Researcher: The target is a DUF413 domain-containing protein from Oceanospirillales, possibly just one domain of it: MSQIQAKSFETSKKFFDDANFPRGFQRSGDFTRQQADILENMGDALKSLHEGTREAATDEEVRFVDFCQQKLEPINAVERAWAAYCKALARKQIYFTASSSASEADYENTETDD

The starting binder is a nanobody, numbered sequentially rather than by an antibody scheme: EVQLVESGGGVVQPGGSLRLSCAASGFTYVALVSEWVRQAPGKGPEWVSSIIYLSNEILYADSVKGRFTISRDNSKNTLYLQMNSLRPEDTALYYCARGGLLRGLLGGRYFDYSSQGTLVTVSS

Where does it sit?

Modeller: On a mostly helical surface that includes target H50, the stretch from F67 to loop residue Q70, and a helix face running from W82 to A98. All structures and outcomes here are computed, with no measurement behind them.

Researcher: Does Y53L, in the binder's CDR2 loop, make it a worse binder than the starting design?

Modeller: No, it is predicted to bind better, and becomes the current lead. Binder Y53 lies against target Q70 and makes a backbone hydrogen bond to it, while the smaller leucine only grazes Q70. Elsewhere, binder Y110 gains packing on target F96, and binder S55 loses its packing on target K87. The local contacts alone don't explain the gain.

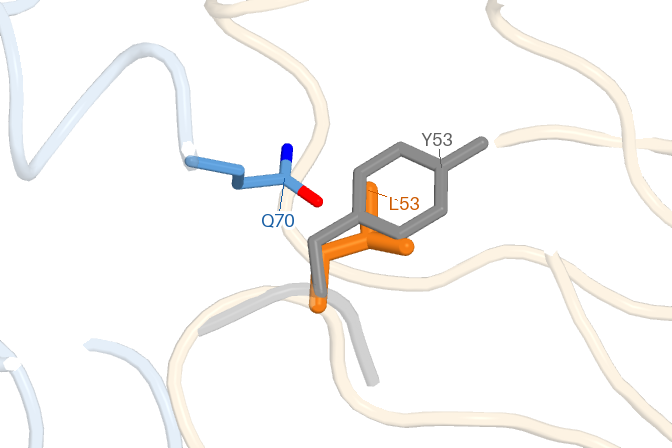
Y53L beside target Q70, with the old side chain gray, the new one orange and target residues blue. Throughout, dashed lines are the polar contacts of just the one model drawn; the discussion ignores those that don't recur across predictions.

Researcher: If S55L were built on that, would it beat the current lead?

Modeller: Probably not; it is predicted to fall far short. Binder S55 just brushes target K87, and with leucine there is no reliable placement of the nanobody. This CDR2 turn may need a small or polar side chain.

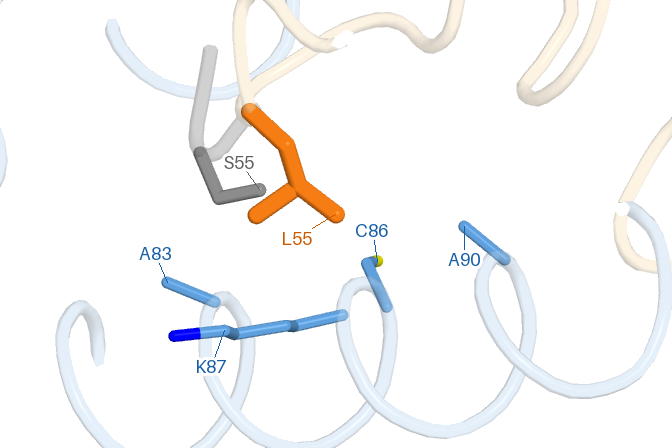
S55L with target A83, C86, K87 and A90.

Researcher: Is Y29S, in CDR1, bad news for binding?

Modeller: Yes, predicted binding suffers badly. Binder Y29 rests against target H50 and Q69, with a backbone hydrogen bond to H50. The serine design finds no convincing pose, which suggests that the ring's broad packing surface matters.

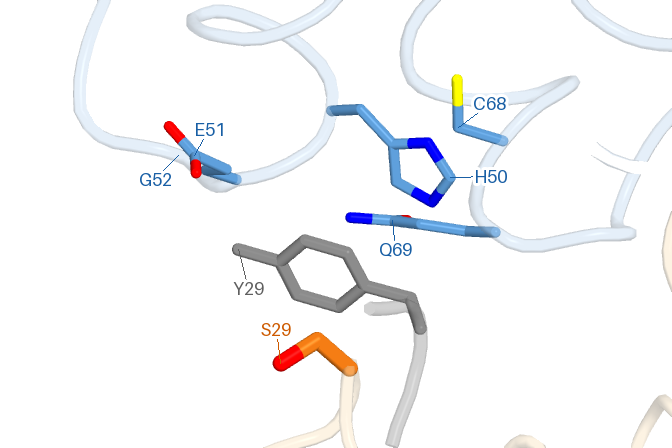
Y29S laid onto the earlier pose, near target H50, E51 and Q69.

Researcher: Is the binder worse than the current lead after Y29T+L101N?

Modeller: Yes, far worse in the prediction. The edits replace that same tyrosine and a CDR3 leucine lying against target H50 and W82, and no dependable pose emerges. Small polar residues plausibly cover both patches poorly, but the blame can't be divided.

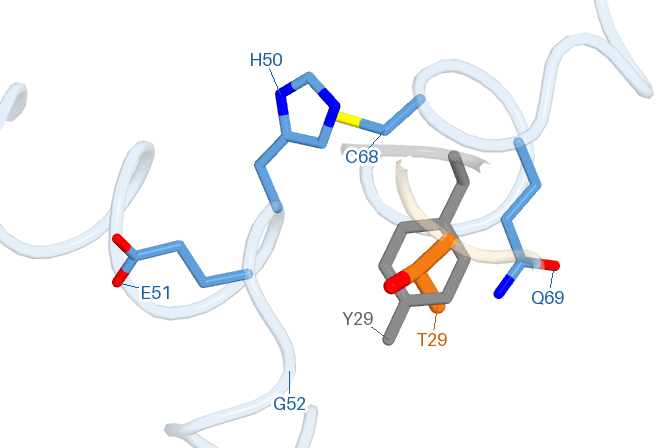
Y29T laid onto the earlier pose, near target H50, C68 and Q69.

Researcher: Assuming L59W were built, would it outdo the current lead?

Modeller: Most likely, yes: predicted binding improves, and the edit is kept alongside Y53L. Binder L59, just past CDR2, hardly reaches target I94. Tryptophan packs against both I94 and Y95, so its larger ring system appears to span a gap to this hydrophobic patch.

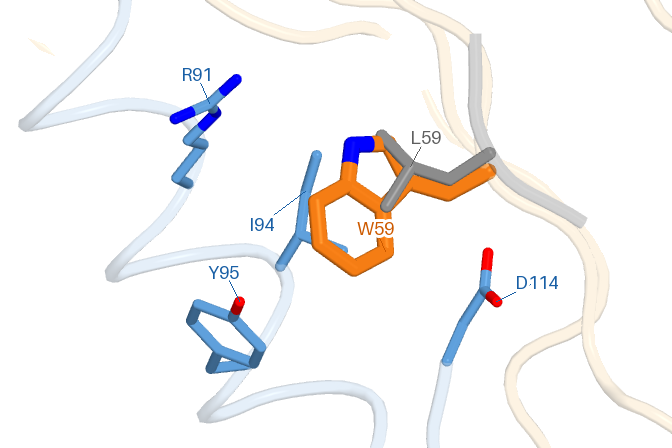
L59W with target R91, I94 and Y95.

Researcher: Does V33Y+L101M spell trouble for binding?

Modeller: Yes, modelled binding drops sharply. Binder V33, in CDR1, packs against target Q93 and I94. Tyrosine adds target A90 and a hydrogen bond to Q93, but the nanobody shifts. Although binder W59 gains target R91, binder E35 loses its hydrogen bond and packing with target T97, and binder W47 its backbone hydrogen bond to target S101. At binder position 101, neither the current lead's leucine nor the methionine holds a steady contact.

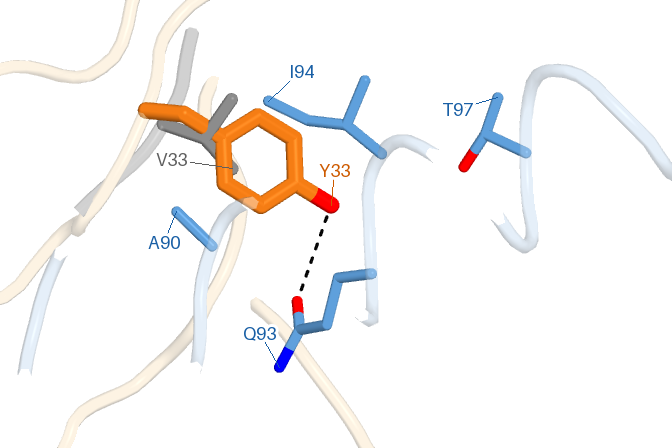
V33Y with target A90, Q93, I94 and T97.

Researcher: Is V33Y alone worse than the current lead?

Modeller: Yes, it is also predicted to bind far worse, so the tyrosine suffices to do the damage. It makes the same added contacts, the pose moves, and binder L101 picks up target E51, while binder E35 again parts from target T97. I infer that the ring is too bulky here, gaining its own contacts at a neighbour's expense.

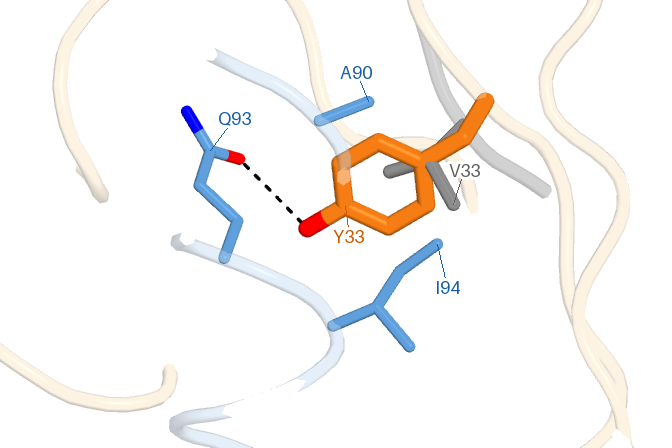
V33Y with target A90, Q93 and I94.

Researcher: Would a design with G99T+L101F, both in CDR3, beat the current lead?

Modeller: Most likely, yes. It is predicted to bind better, and both edits carry forward. Binder T99 packs against target Q93, which glycine only skims. Where L101 has no stable contact, binder F101 settles among target K47, H50, E51, W82, Y85, C86 and L89. Binder V33 also gains target A90. A phenyl ring should suit that partly aromatic pocket, though this design can't separate the two edits' contributions.

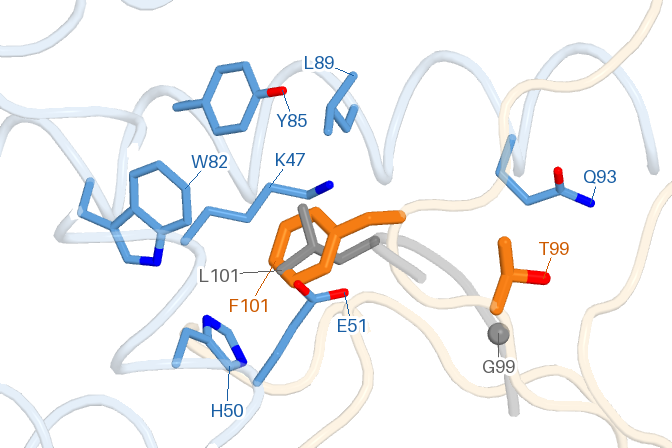
G99T+L101F with target K47, H50, E51, W82, Y85, L89 and Q93.

Researcher: Is L54Q, back in CDR2, bad news?

Modeller: Yes, expected binding suffers greatly. Binder L54 sits against target C68 and C86. Glutamine instead meets target F67 and hydrogen-bonds to the backbone of C68. The nanobody moves, bringing binder V30 onto C68 but separating binder E35 from target T97 and binder W59 from target Y95. The cysteine patch seems better served by a nonpolar side chain.

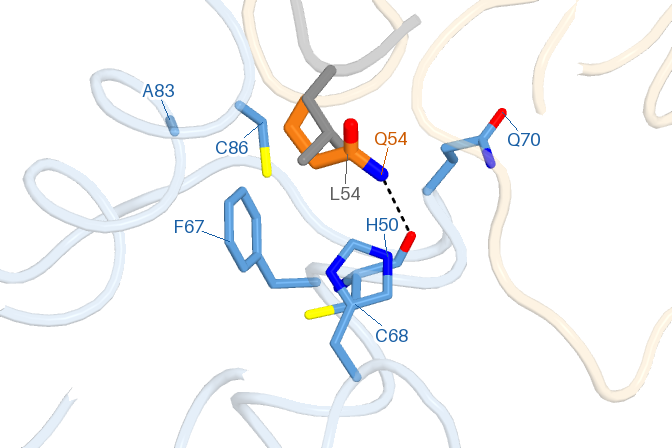
L54Q with target F67, C68 and C86.

Researcher: Does S50R+I58T leave the binder worse than the current lead?

Modeller: Yes, the prediction is far worse, with no trustworthy pose. Of these residues at either end of CDR2, binder S50 packs against target I94, while I58 has no lasting target contact. A long, charged arginine may not fit against I94, but either edit could be responsible.

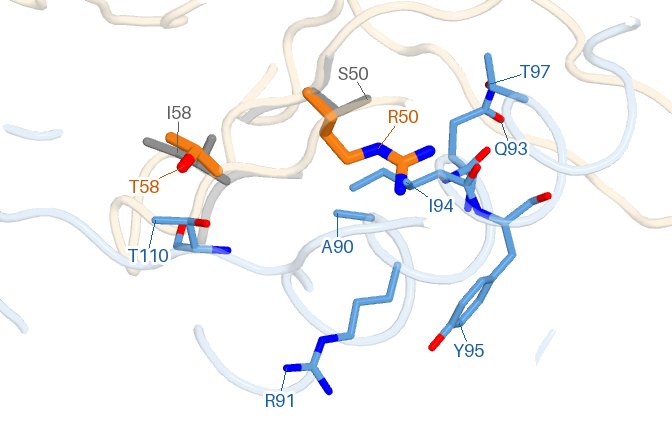
S50R+I58T laid onto the earlier pose, near target R91, I94, T97 and T110.

Researcher: If the binder were built with Y110T, in CDR3, would it come out ahead?

Modeller: Probably not; the two are predicted to be about even, so the current lead stays. Binder Y110 now only grazes target Q93, and threonine does the same. The ring seems to contribute little in this pose.

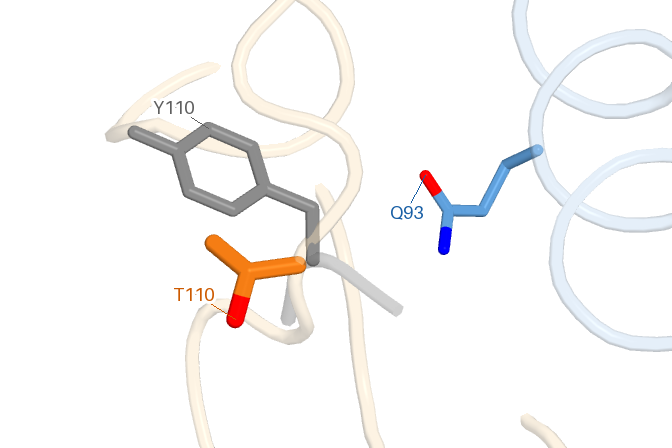
Y110T beside target Q93.

Researcher: Is R103F, also in CDR3, a setback for binding?

Modeller: Yes, predicted binding is worse. Neither side chain holds a steady target contact, yet the pose shifts and binder F101 loses target L89. Swapping a charge for a hydrophobic ring may change how the loop sits.

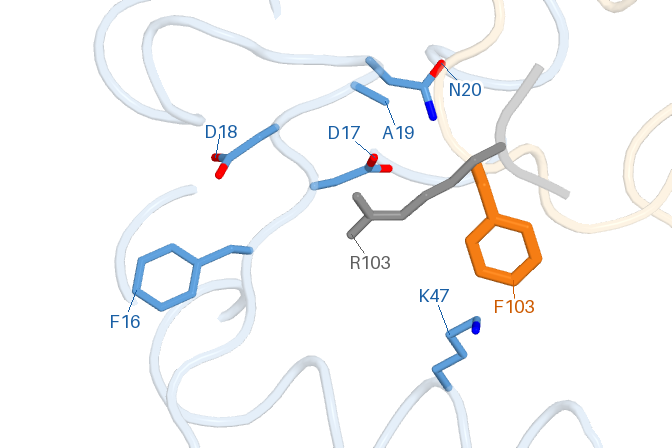
R103F with target F16, D17, D18 and K47.

Researcher: Is N56R+R103N a worse binder than the current lead?

Modeller: Yes, it is computed to be far worse. Neither original residue engages the target steadily, and binder R56 and N103 merely brush target Q70 and K47, respectively. In the shifted pose, binder L53 gains packing on target Q70, and binder E57 on target K87. However, binder V33 leaves target Q93 and I94, and binder E35 loses its hydrogen bond to target T97. Those losses probably outweigh the gains, though neither edit is isolated.

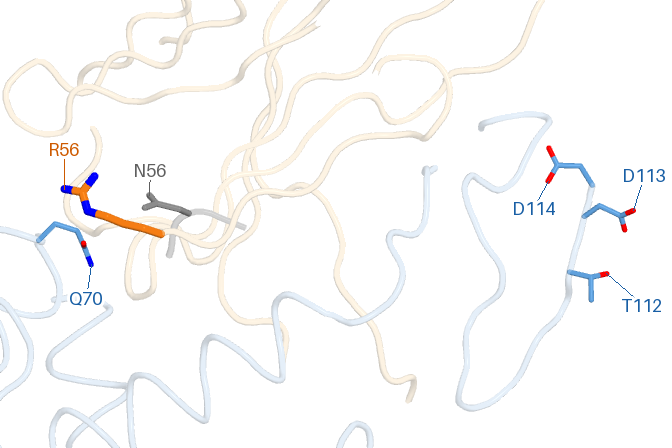
N56R with target Q70, T112, D113 and D114.

Researcher: Assuming I58H were built, would it beat the current lead?

Modeller: Probably not; the prediction puts it far behind. Neither residue at binder position 58 keeps contact with the target. Still, binder V33 loses target Q93 and binder E35 loses target T97, while binder E57 gains packing on target K87. The effect looks indirect, perhaps through isoleucine's support of the strand leaving CDR2.

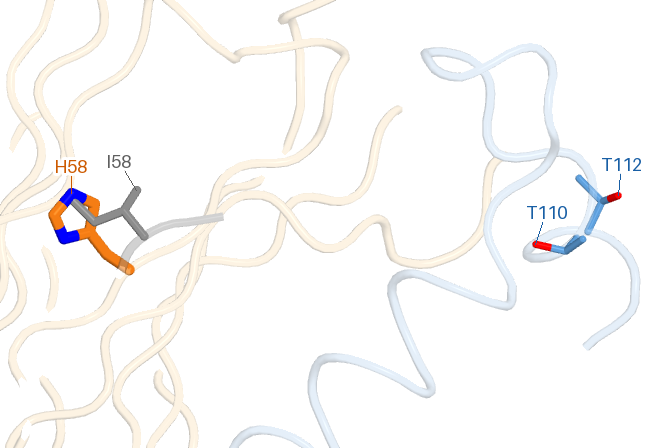
I58H with target T110 and T112.

Researcher: And is I58P bad news for binding?

Modeller: Yes, modelled binding falls steeply. Proline makes no steady target contact either, and the pose shifts. The contacts don't explain the drop, but proline restricts the backbone and lacks an amide hydrogen, so it too may unsettle that strand.

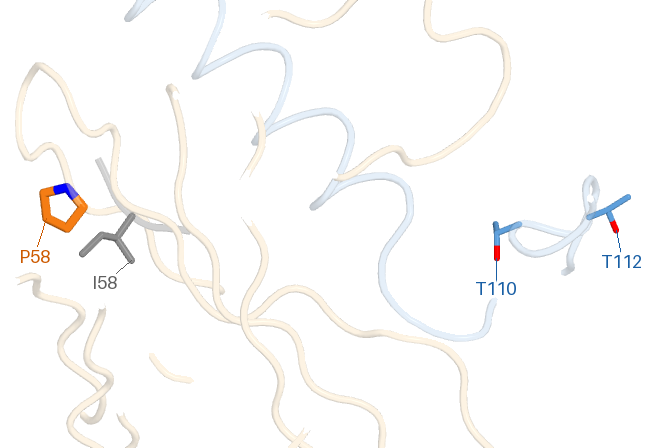
I58P with target T110 and T112.

Researcher: Is the binder worse than the current lead after F101H?

Modeller: Yes, it is predicted to bind far worse. Binder F101 fills the pocket around target H50, W82, Y85 and L89, whereas histidine holds no stable contact. The nanobody shifts, binder L102 takes over target K47, H50 and E51, and binder W59 loses target Y95. A ring alone seems insufficient, and histidine is probably too polar.

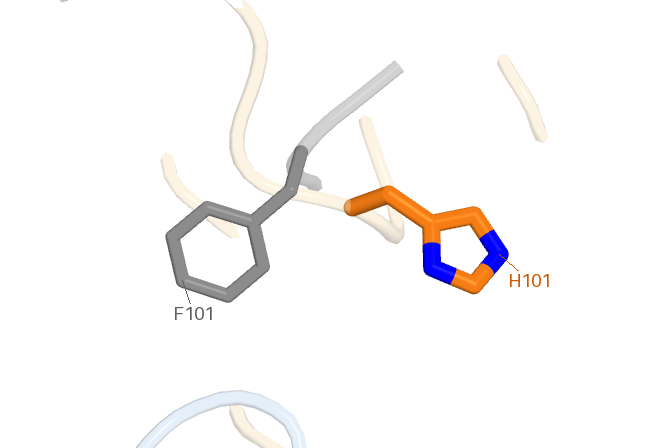
F101H with the old binder laid onto the new pose, and no target residue close enough to draw.

Researcher: Which design is best overall?

Modeller: The one carrying Y53L+L59W+G99T+L101F. It has a confidently modelled interface and is predicted to bind far better than the start: EVQLVESGGGVVQPGGSLRLSCAASGFTYVALVSEWVRQAPGKGPEWVSSIILLSNEIWYADSVKGRFTISRDNSKNTLYLQMNSLRPEDTALYYCARTGFLRGLLGGRYFDYSSQGTLVTVSS

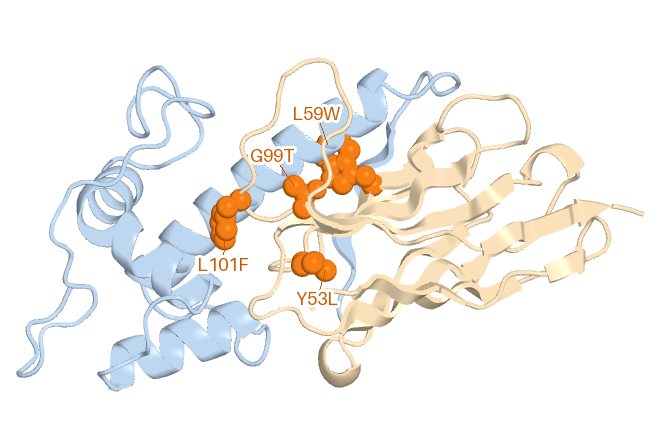
The whole final complex, target pale blue and binder pale orange, with side chains that differ from the start as orange spheres.

Researcher: What does this target want from a binder?

Modeller: The predictions favor large hydrophobic rings where there is room: binder F101 in the pocket by target W82 and Y85, W59 on target I94 and Y95, and Y29 against target H50. They also favor nonpolar L54 on target C68 and C86, and leucine over tyrosine at binder position 53.

Close against the helix bearing target Q93 and I94, the best design uses compact side chains: binder V33, S50 and T99. Binder W47 adds packing there, E57 forms salt bridges with target K87 and R91, and E35 hydrogen-bonds to target T97, a link missing from several of the much poorer designs.

The predictions argue against bulk at binder position 33 and possibly 50 and 55, small polar replacements at 29, and polar ones at 54 or 101. They also favor keeping binder I58 and R103, although neither holds the target directly. A new hydrogen bond appears to be a poor trade when it moves the nanobody off the contacts it already has.